Mutational analysis of an antibody Fv against a DUF2917 domain-containing protein

The target, a DUF2917 domain-containing protein from Verrucomicrobiaceae, had the sequence: MNPFVQVPAAFRRGKAPSMRLAYGQVFSRLLDASETLRFRVISGHLWITMEGRREDYHLSSGEILSMDGPGRLVAEGIEDGAVVEIA

The starting Fv had the sequences: VH: QVQLVESGGGVVKPGGSLRVSCVVSGFTSDFGATHWVRQAPGKGLEWVSSINNIDGTTNYAESVKGRFTISRDNAKNSLYLQMNSLRAEDTAVYYCARGPFASIRNRFLYPWGQGTLVTVSS VL: QAVVTQPPSVSGAPGQRVIISCTGSGSNIGADYGVHWYQQLPGTAPKLLIYGNNYRRSGVPDRFSGSKSGTSASLAITGLQAEDEADYYCQSLDSSGNFVFGGGTKLTVL

The two are predicted to dock like this:
């Protein structure tokens, strides 16, 4: 039995395409209420905001976050940027 | 790695004009914002002006509004601060800095240049 | 008459813990704008230490930490070392979106 926490379904089989966000570079997407976007940080630092939410999310290497719409999501490379998988 | 180098400081008389410049290198994205922050000798940091790198929106501290103009030349990766009607209290080291701008909770200044000195003196 | 205030100076002996406060109002520190901290060594440009209230920039020793509560924020430095002697500034925004710095704190290591 593998003692590690299970990876969400979007990441279990092979890799989602990776994306590099340089420091200050953003990924932005308008989500409707039925959409979920999942992030896994491979390396670096990623800052995520969602329109209408009070909290921001800071992800470092190995961390995963799922964000449900509705609203505009913005993910931004921080410090030396980030390599992220988005599904 | 992003590097910022200021230039154009010098001695100028009250009422005069001066333009300081900041050349940005190593940065491949036009996202975020670029800023001028000044520090009078022996004093603290004072924000002067910002320009949003995406839409070009500018903001100014009240103390410089109407006298200073921030601008960019993307072809030269350069930021400028045109300073008119200079006063003795404008004497300071002028730093340029960059920073993220997407989240209002994350508007910090990194990296900074090393500054250029402007002295307004008779 | 800084809108955001810091003690003008603090001091401590090597190995001690010091706290530098950053006090404002509901329209700046007390709002959801985030508080950031900078170290400035003599004759040099400021250097980012802490962003977003409590996130330590990579390479900054873990003896530096930030926090925010109400209309006040704090930078704590534990295990004080001689090289920590510097000026420290907090920074946030005001309700107009303008950048606001605290007045600065000179840290002396005895």
């Amino acid at each position: 039995m593998n003692p590690f926490v299970q990876v969400p379904a979007a990441f279990r089989r092979g890799k989602a395409p990776s994306m590099r966000l340089a420091y200050g570079q953003v990924f932005s997407r308008l989500l409707d209420a039925s959409e979920t976007l999942r992030f896994r940080v491979i390396s670096g630092h990623l800052w995520i905001t969602m329109e209408g939410r009070r909290e921001d999310y800071h992800l470092s290497s190995g961390e995963i976050l799922s964000m449900d719409g509705p609203g505009r999501l913005v993910a931004e490379g921080i410090e030396d940027g980030a390599v992220v998988e988005i599904a | 790695q992003v590097q910022l180098v200021e230039s154009g400081g010098g001695v100028v008389k009250p009422g005069g004009s001066l333009r300081v410049s900041c050349v940005v290198s190593g940065f491949t994205s036009d996202f975020g914002a670029t800023h001028w922050v000044r520090q009078a000798p022996g004093k603290g940091l004072e924000w002067v002006s910002s320009i949003n790198n995406i839409d070009g929106t500018t903001n100014y501290a009240e103390s410089v509004k109407g006298r200073f103009t921030i601008s960019r030349d993307n072809a030269k990766n350069s930021l400028y601060l045109q300073m008119n009607s200079l006063r003795a209290e404008d004497t300071a080291v002028y730093y340029c800095a960059r920073g993220p701008f997407a989240s209002i909770r994350n508007r910090f200044l990194y990296p900074w240049g090393q500054g250029t000195l402007v002295t307004v003196s008779s | 008459q800084a809108v955001v205030t810091q003690p003008p100076s603090v001091s401590g002996a090597p190995g001690q813990r010091v706290i530098i406060s950053c006090t404002g109002s509901g329209s700046n520190i007390g709002a959801d704008y985030g508080v950031h901290w900078y170290q400035q060594l003599p004759g040099t440009a400021p250097k980012l230490l802490i962003y977003g209230n409590n996130y330590r920039r990579s390479g900054v020793p873990d003896r530096f930490s930030g926090s925010k509560s109400g209309t006040s924020a704090s930078l704590a430095i534990t295990g004080l070392q001689a090289e920590d002697e510097a000026d420290y500034y907090c920074q946030s925004l005001d309700s107009s979106g303008n950048f606001v710095f605290g007045g600065g704190t000179k840290l002396t290591v005895l």

The site combined strand residues of the target, including V26, W47 and H58, with loop residues such as Y23, D56, I78 and E79. In the starting model, CDR-H1 lay against Y23 to V26, CDR-H3 reached from Y23 to W47 and D56, and CDR-L2 and its adjoining framework covered W47, H58 and E79.

Every structure and binding outcome here came from computation, and none from measurement. Numbering is sequential along each chain; antibody residues are marked VH or VL, and unmarked residues belong to the target. Each step was compared with the parent, the best design up to that point.

Step 1. All told, the VL R56L+S58R variant was predicted to bind more weakly. In the parent's CDR-L2, VL R56 only grazed E79, whereas VL S58 hydrogen-bonded to H45 and, through both side chain and backbone, to E79. The variant could not be placed reliably on the target. A long arginine may have been unable to reproduce the serine's short-range bonds, although the leucine could also have contributed. The parent was retained.

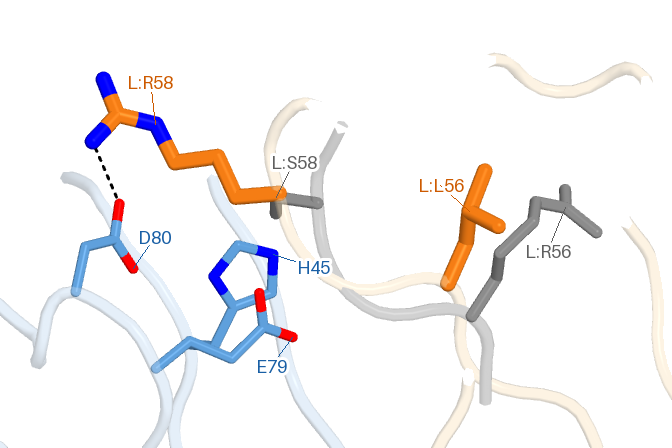
VL R56L+S58R near H45, E79 and D80, with old side chains in gray, new ones in orange and target residues in blue. Only one of the repeated predictions is pictured each time, with dashes for its possible hydrogen bonds; the text follows the consensus of the predictions, so the two can differ.

Step 2. VH S103L + VL Y51N pushed predicted binding downward. VH S103, in CDR-H3, had hydrogen-bonded to D56. The framework residue VL Y51 had rested against W47, H58, I78 and E79 while hydrogen-bonding to H58 and E79. Leucine has no hydroxyl and asparagine lacks the tyrosine's broad ring, so either could explain why no dependable pose emerged. Neither was kept.

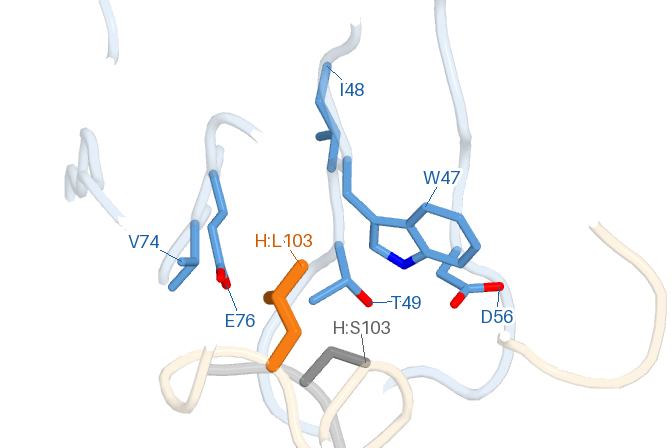
VH S103L with W47, T49, D56 and E76.

Step 3. VH S103G sharply reduced modelled binding, and the variant was discarded. Its position on the target was uncertain. Glycine removed the hydroxyl that had bonded to D56 and may also have loosened the loop. As the only mutation, it showed that even this small side chain mattered to the prediction.

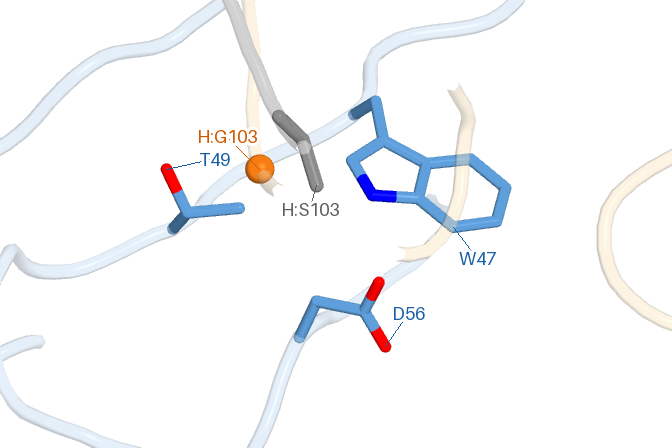
VH S103G with W47, T49 and D56.

Step 4. The result of VH A102R + VL Y51Q was much poorer predicted binding. VH A102 had made only marginal contact with V74 and E76, and the variant yielded no trustworthy complex. Arginine might have paired with E76 but perhaps lacked room, while glutamine offered hydrogen bonding without the aromatic surface of VL Y51. The two effects could not be separated, and the parent stood.

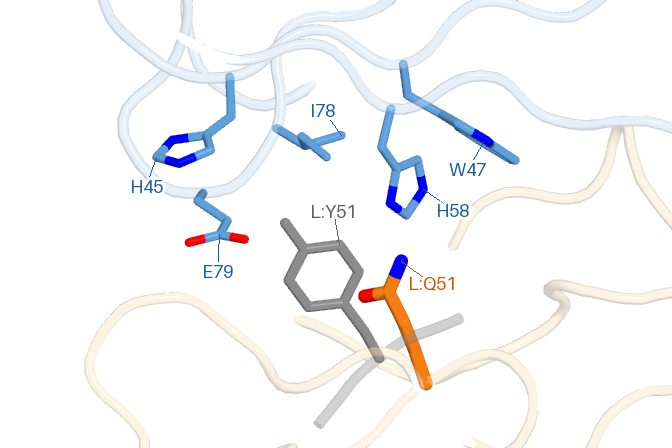
VL Y51Q with H45, W47, H58, I78 and E79.

Step 5. Introducing VH F108I + VL Y51W gave a steep decline in computed binding, with no well-defined pose. VH F108 had packed against Y23, a contact that branched isoleucine might make less well than a flat ring. Tryptophan kept VL position 51 aromatic but was bulkier and lacked the tyrosine hydroxyl. Either could have been responsible, and both were dropped.

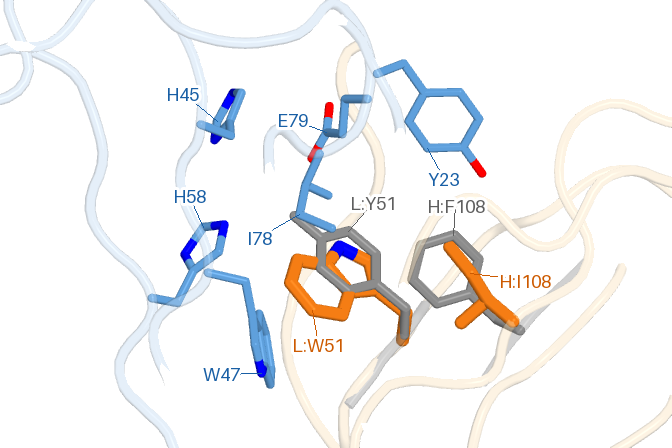
VH F108I + VL Y51W, laid onto the parent's pose, with Y23, W47, H58 and E79.

Step 6. In the model, VL Y55S appeared to leave the Fv worse at binding. This CDR-L2 tyrosine had covered W47 and H58, and the serine variant did not settle convincingly on the target. Serine was probably too small and polar to shield those rings, so the tyrosine stayed.

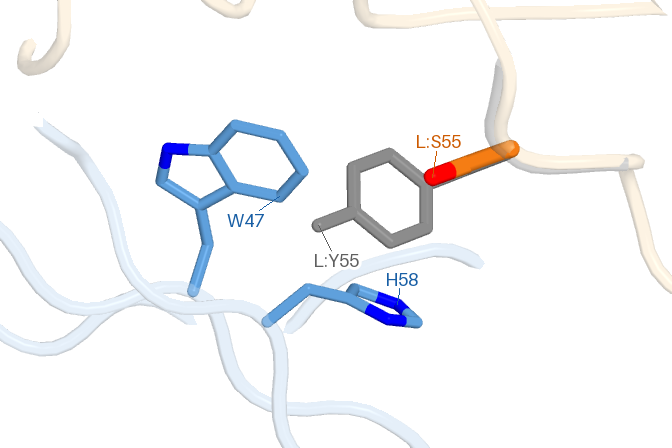
VL Y55S, laid onto the parent's pose, with W47 and H58.

Step 7. The VH T28D+F31Y variant was predicted to bind far more strongly and became the parent. In CDR-H1, VH T28 had made no consistent contact, whereas the aspartate packed against A22. VH F31 had lain on G24, Q25 and V26; the tyrosine kept the first two and exchanged V26 for A22. In CDR-H3, the backbones of VH F101 and VH A102 gained hydrogen bonds to E76, against which the alanine now also packed. The pair seemed to have seated both loops better, though neither mutation could be credited alone.

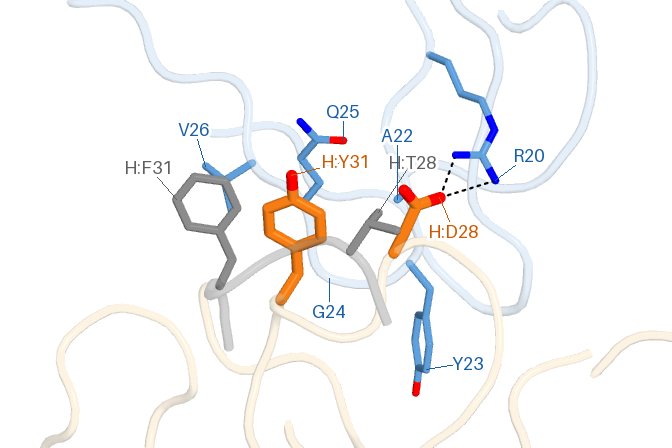
VH T28D+F31Y with R20, A22, G24, Q25 and V26.

Step 8. VH F101R moved predicted binding upward and was carried forward. The phenylalanine had contributed a backbone hydrogen bond to E76. Arginine preserved it and added packing on V26, while VH N106 gained its own hydrogen bond to E76. The long, flexible side chain probably reached the valine more easily than the ring had. Its charge may also have suited the nearby glutamate, although no salt bridge was seen.

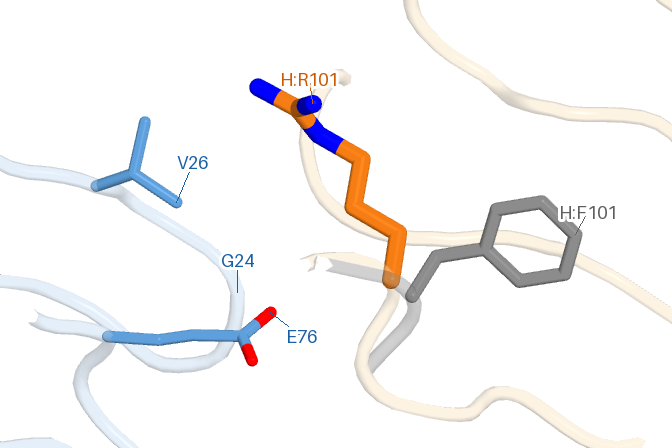
VH F101R with G24, V26 and E76.

Step 9. VH Y110F + VL Y51F greatly reduced modelled binding and was rejected. Each mutation removed only a hydroxyl, yet no reliable pose remained. VH Y110 had packed on Y23 and E79 and bonded to Y23 through its backbone, which phenylalanine could still do. Loss of the VL Y51 hydrogen bonds to H58 and E79 was therefore the likelier cause, though it was not isolated.

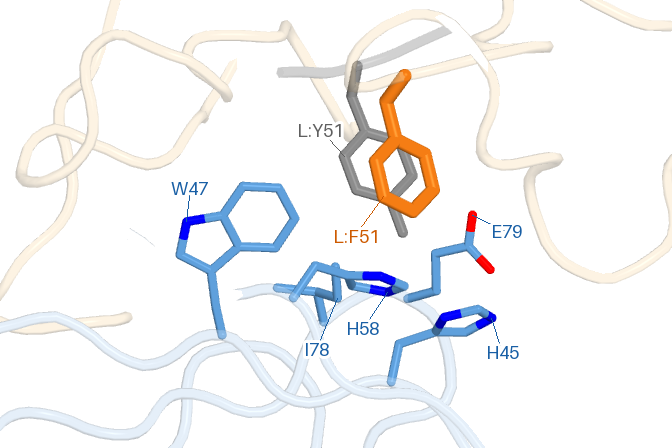
VL Y51F with H45, W47, H58, I78 and E79.

Step 10. VL Y55I left predicted binding essentially unaffected, and the parent was kept. Isoleucine packed against W47 and H58 just as tyrosine had. Together with the serine result, this suggested that the position needed nonpolar bulk, but not necessarily a ring or a hydroxyl.

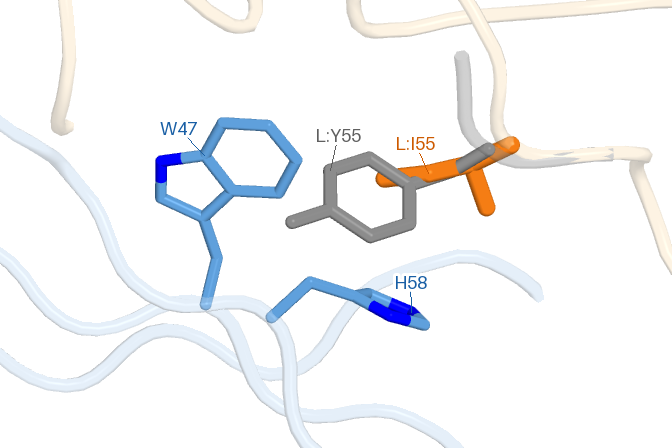
VL Y55I with W47 and H58.

Step 11. Introducing VL Y55E brought a large decline in computed binding. The binding arrangement became uncertain, and the mutation was set aside. Placing a carboxylate where tyrosine had covered W47 and H58 probably meant stripping water from a charge for little return, consistent with a nonpolar preference here.

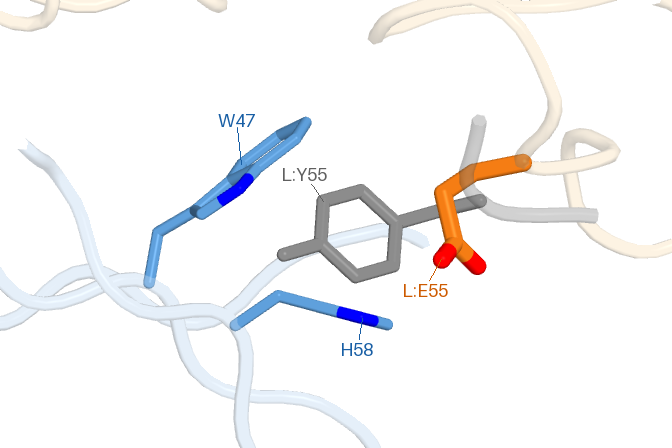
VL Y55E with W47 and H58.

Step 12. In the model, VH A102P+P111K appeared to leave the Fv far worse at binding, with no credible pose. VH A102 had packed on E76 and hydrogen-bonded to it through the backbone, whereas VH P111 had merely brushed Y23. Proline has no amide hydrogen to donate and may have broken the E76 bond, while replacing the other proline could have reshaped the base of CDR-H3. The parent was unchanged.

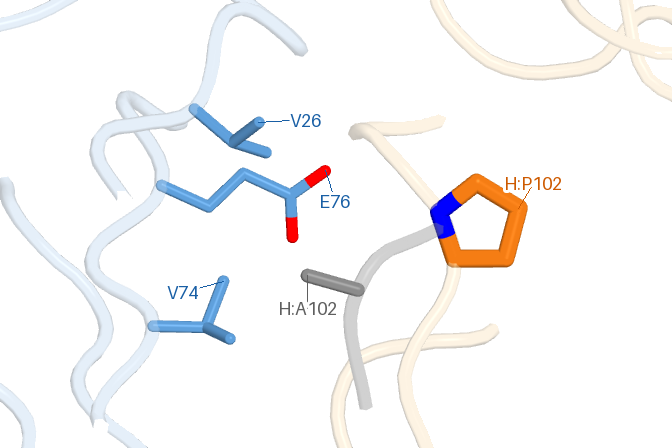
VH A102P, laid onto the parent's pose, with V26, V74 and E76.

Step 13. The VH F108Y+Y110D variant was predicted to bind more strongly and became the parent. VH Y108 kept the packing on Y23 and added a hydrogen bond to the backbone of E79, as its new hydroxyl allowed. VH D110 retained the backbone bond to Y23 but gave up the tyrosine's packing on Y23 and E79. Elsewhere, VL R57 gained salt bridges to E79 and D80, and VH N106 lost its bond to E76. The new polar contacts apparently outweighed the losses, although each mutation's share was unknown.

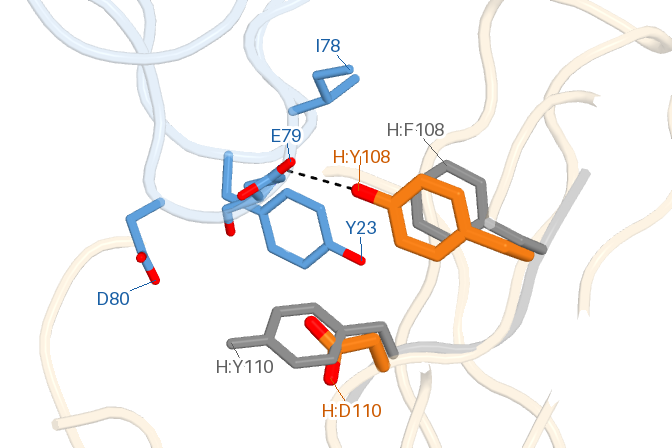
VH F108Y+Y110D with Y23, I78, E79 and D80.

Step 14. VH A102N+N106T pushed predicted binding downward and was not adopted. Asparagine at VH position 102 kept the alanine's contacts with E76 and added packing on V74. Threonine at VH position 106 lay against W47 as its predecessor had, and VL S58 gained a hydrogen bond to H45. The contacts did not explain the decline.

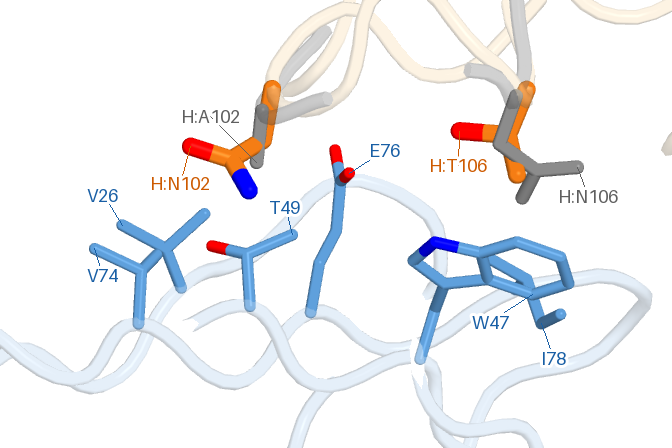
VH A102N+N106T with W47, V74 and E76.

Step 15. VH P100Q markedly reduced modelled binding, so the proline stayed. It had packed against Y23 and I78; glutamine kept Y23 but exchanged I78 for E76. In CDR-H1, VH D28 lost a salt bridge to R20 that was present in the parent, and both VH D28 and VH Y31 lost contact with A22. The rigid, nonpolar proline therefore seemed to help position the neighbouring loop as well as its own.

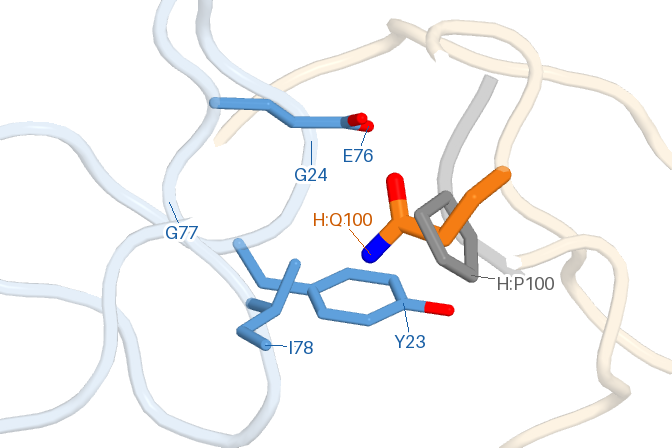
VH P100Q with Y23, E76 and I78.

The best design was that of step 13, carrying VH T28D+F31Y+F101R+F108Y+Y110D and an unaltered VL. Its interface was modelled with confidence, and it was predicted to bind far better than the starting Fv.

Its sequences were: VH: QVQLVESGGGVVKPGGSLRVSCVVSGFDSDYGATHWVRQAPGKGLEWVSSINNIDGTTNYAESVKGRFTISRDNAKNSLYLQMNSLRAEDTAVYYCARGPRASIRNRYLDPWGQGTLVTVSS VL: QAVVTQPPSVSGAPGQRVIISCTGSGSNIGADYGVHWYQQLPGTAPKLLIYGNNYRRSGVPDRFSGSKSGTSASLAITGLQAEDEADYYCQSLDSSGNFVFGGGTKLTVL

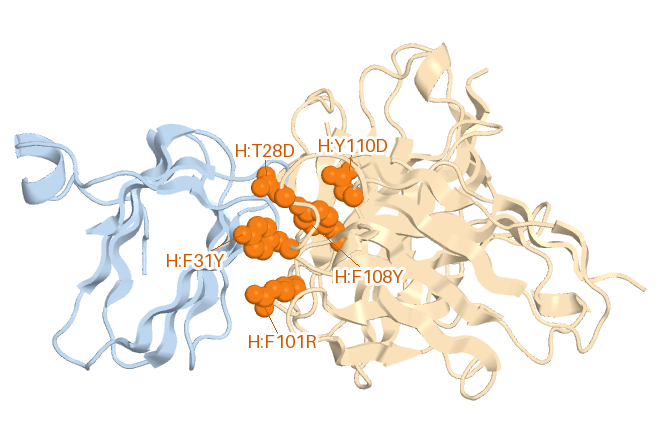
The whole final complex, with the target in pale blue, the Fv in pale orange and side chains differing from the start as orange spheres.

The predictions favored nonpolar cover for the target's rings, combined with polar partners for its acidic residues. Around Y23 and I78, they favored proline at VH 100 and tyrosine at VH 108, the latter introduced with aspartate at VH 110. The stretch from R20 to V26 was served by VH D28 and VH Y31 together, and by VH R101. E76 took backbone hydrogen bonds from VH R101 and VH A102, while D56 was met by the VH S103 hydroxyl and the VH R105 charge. Over W47 and H58, VL 55 suited tyrosine or isoleucine. VL Y51 supplied both a ring and hydrogen bonds, and VL R57 and VL S58 engaged the acidic loop at E79 and D80.

The clearest substitutions to avoid were glutamine at VH 100, glycine at VH 103, and serine or glutamate at VL 55. Every variant that replaced VL Y51 or VH A102 was also predicted to bind worse, but each carried a second mutation, so the case for conserving those residues was less direct.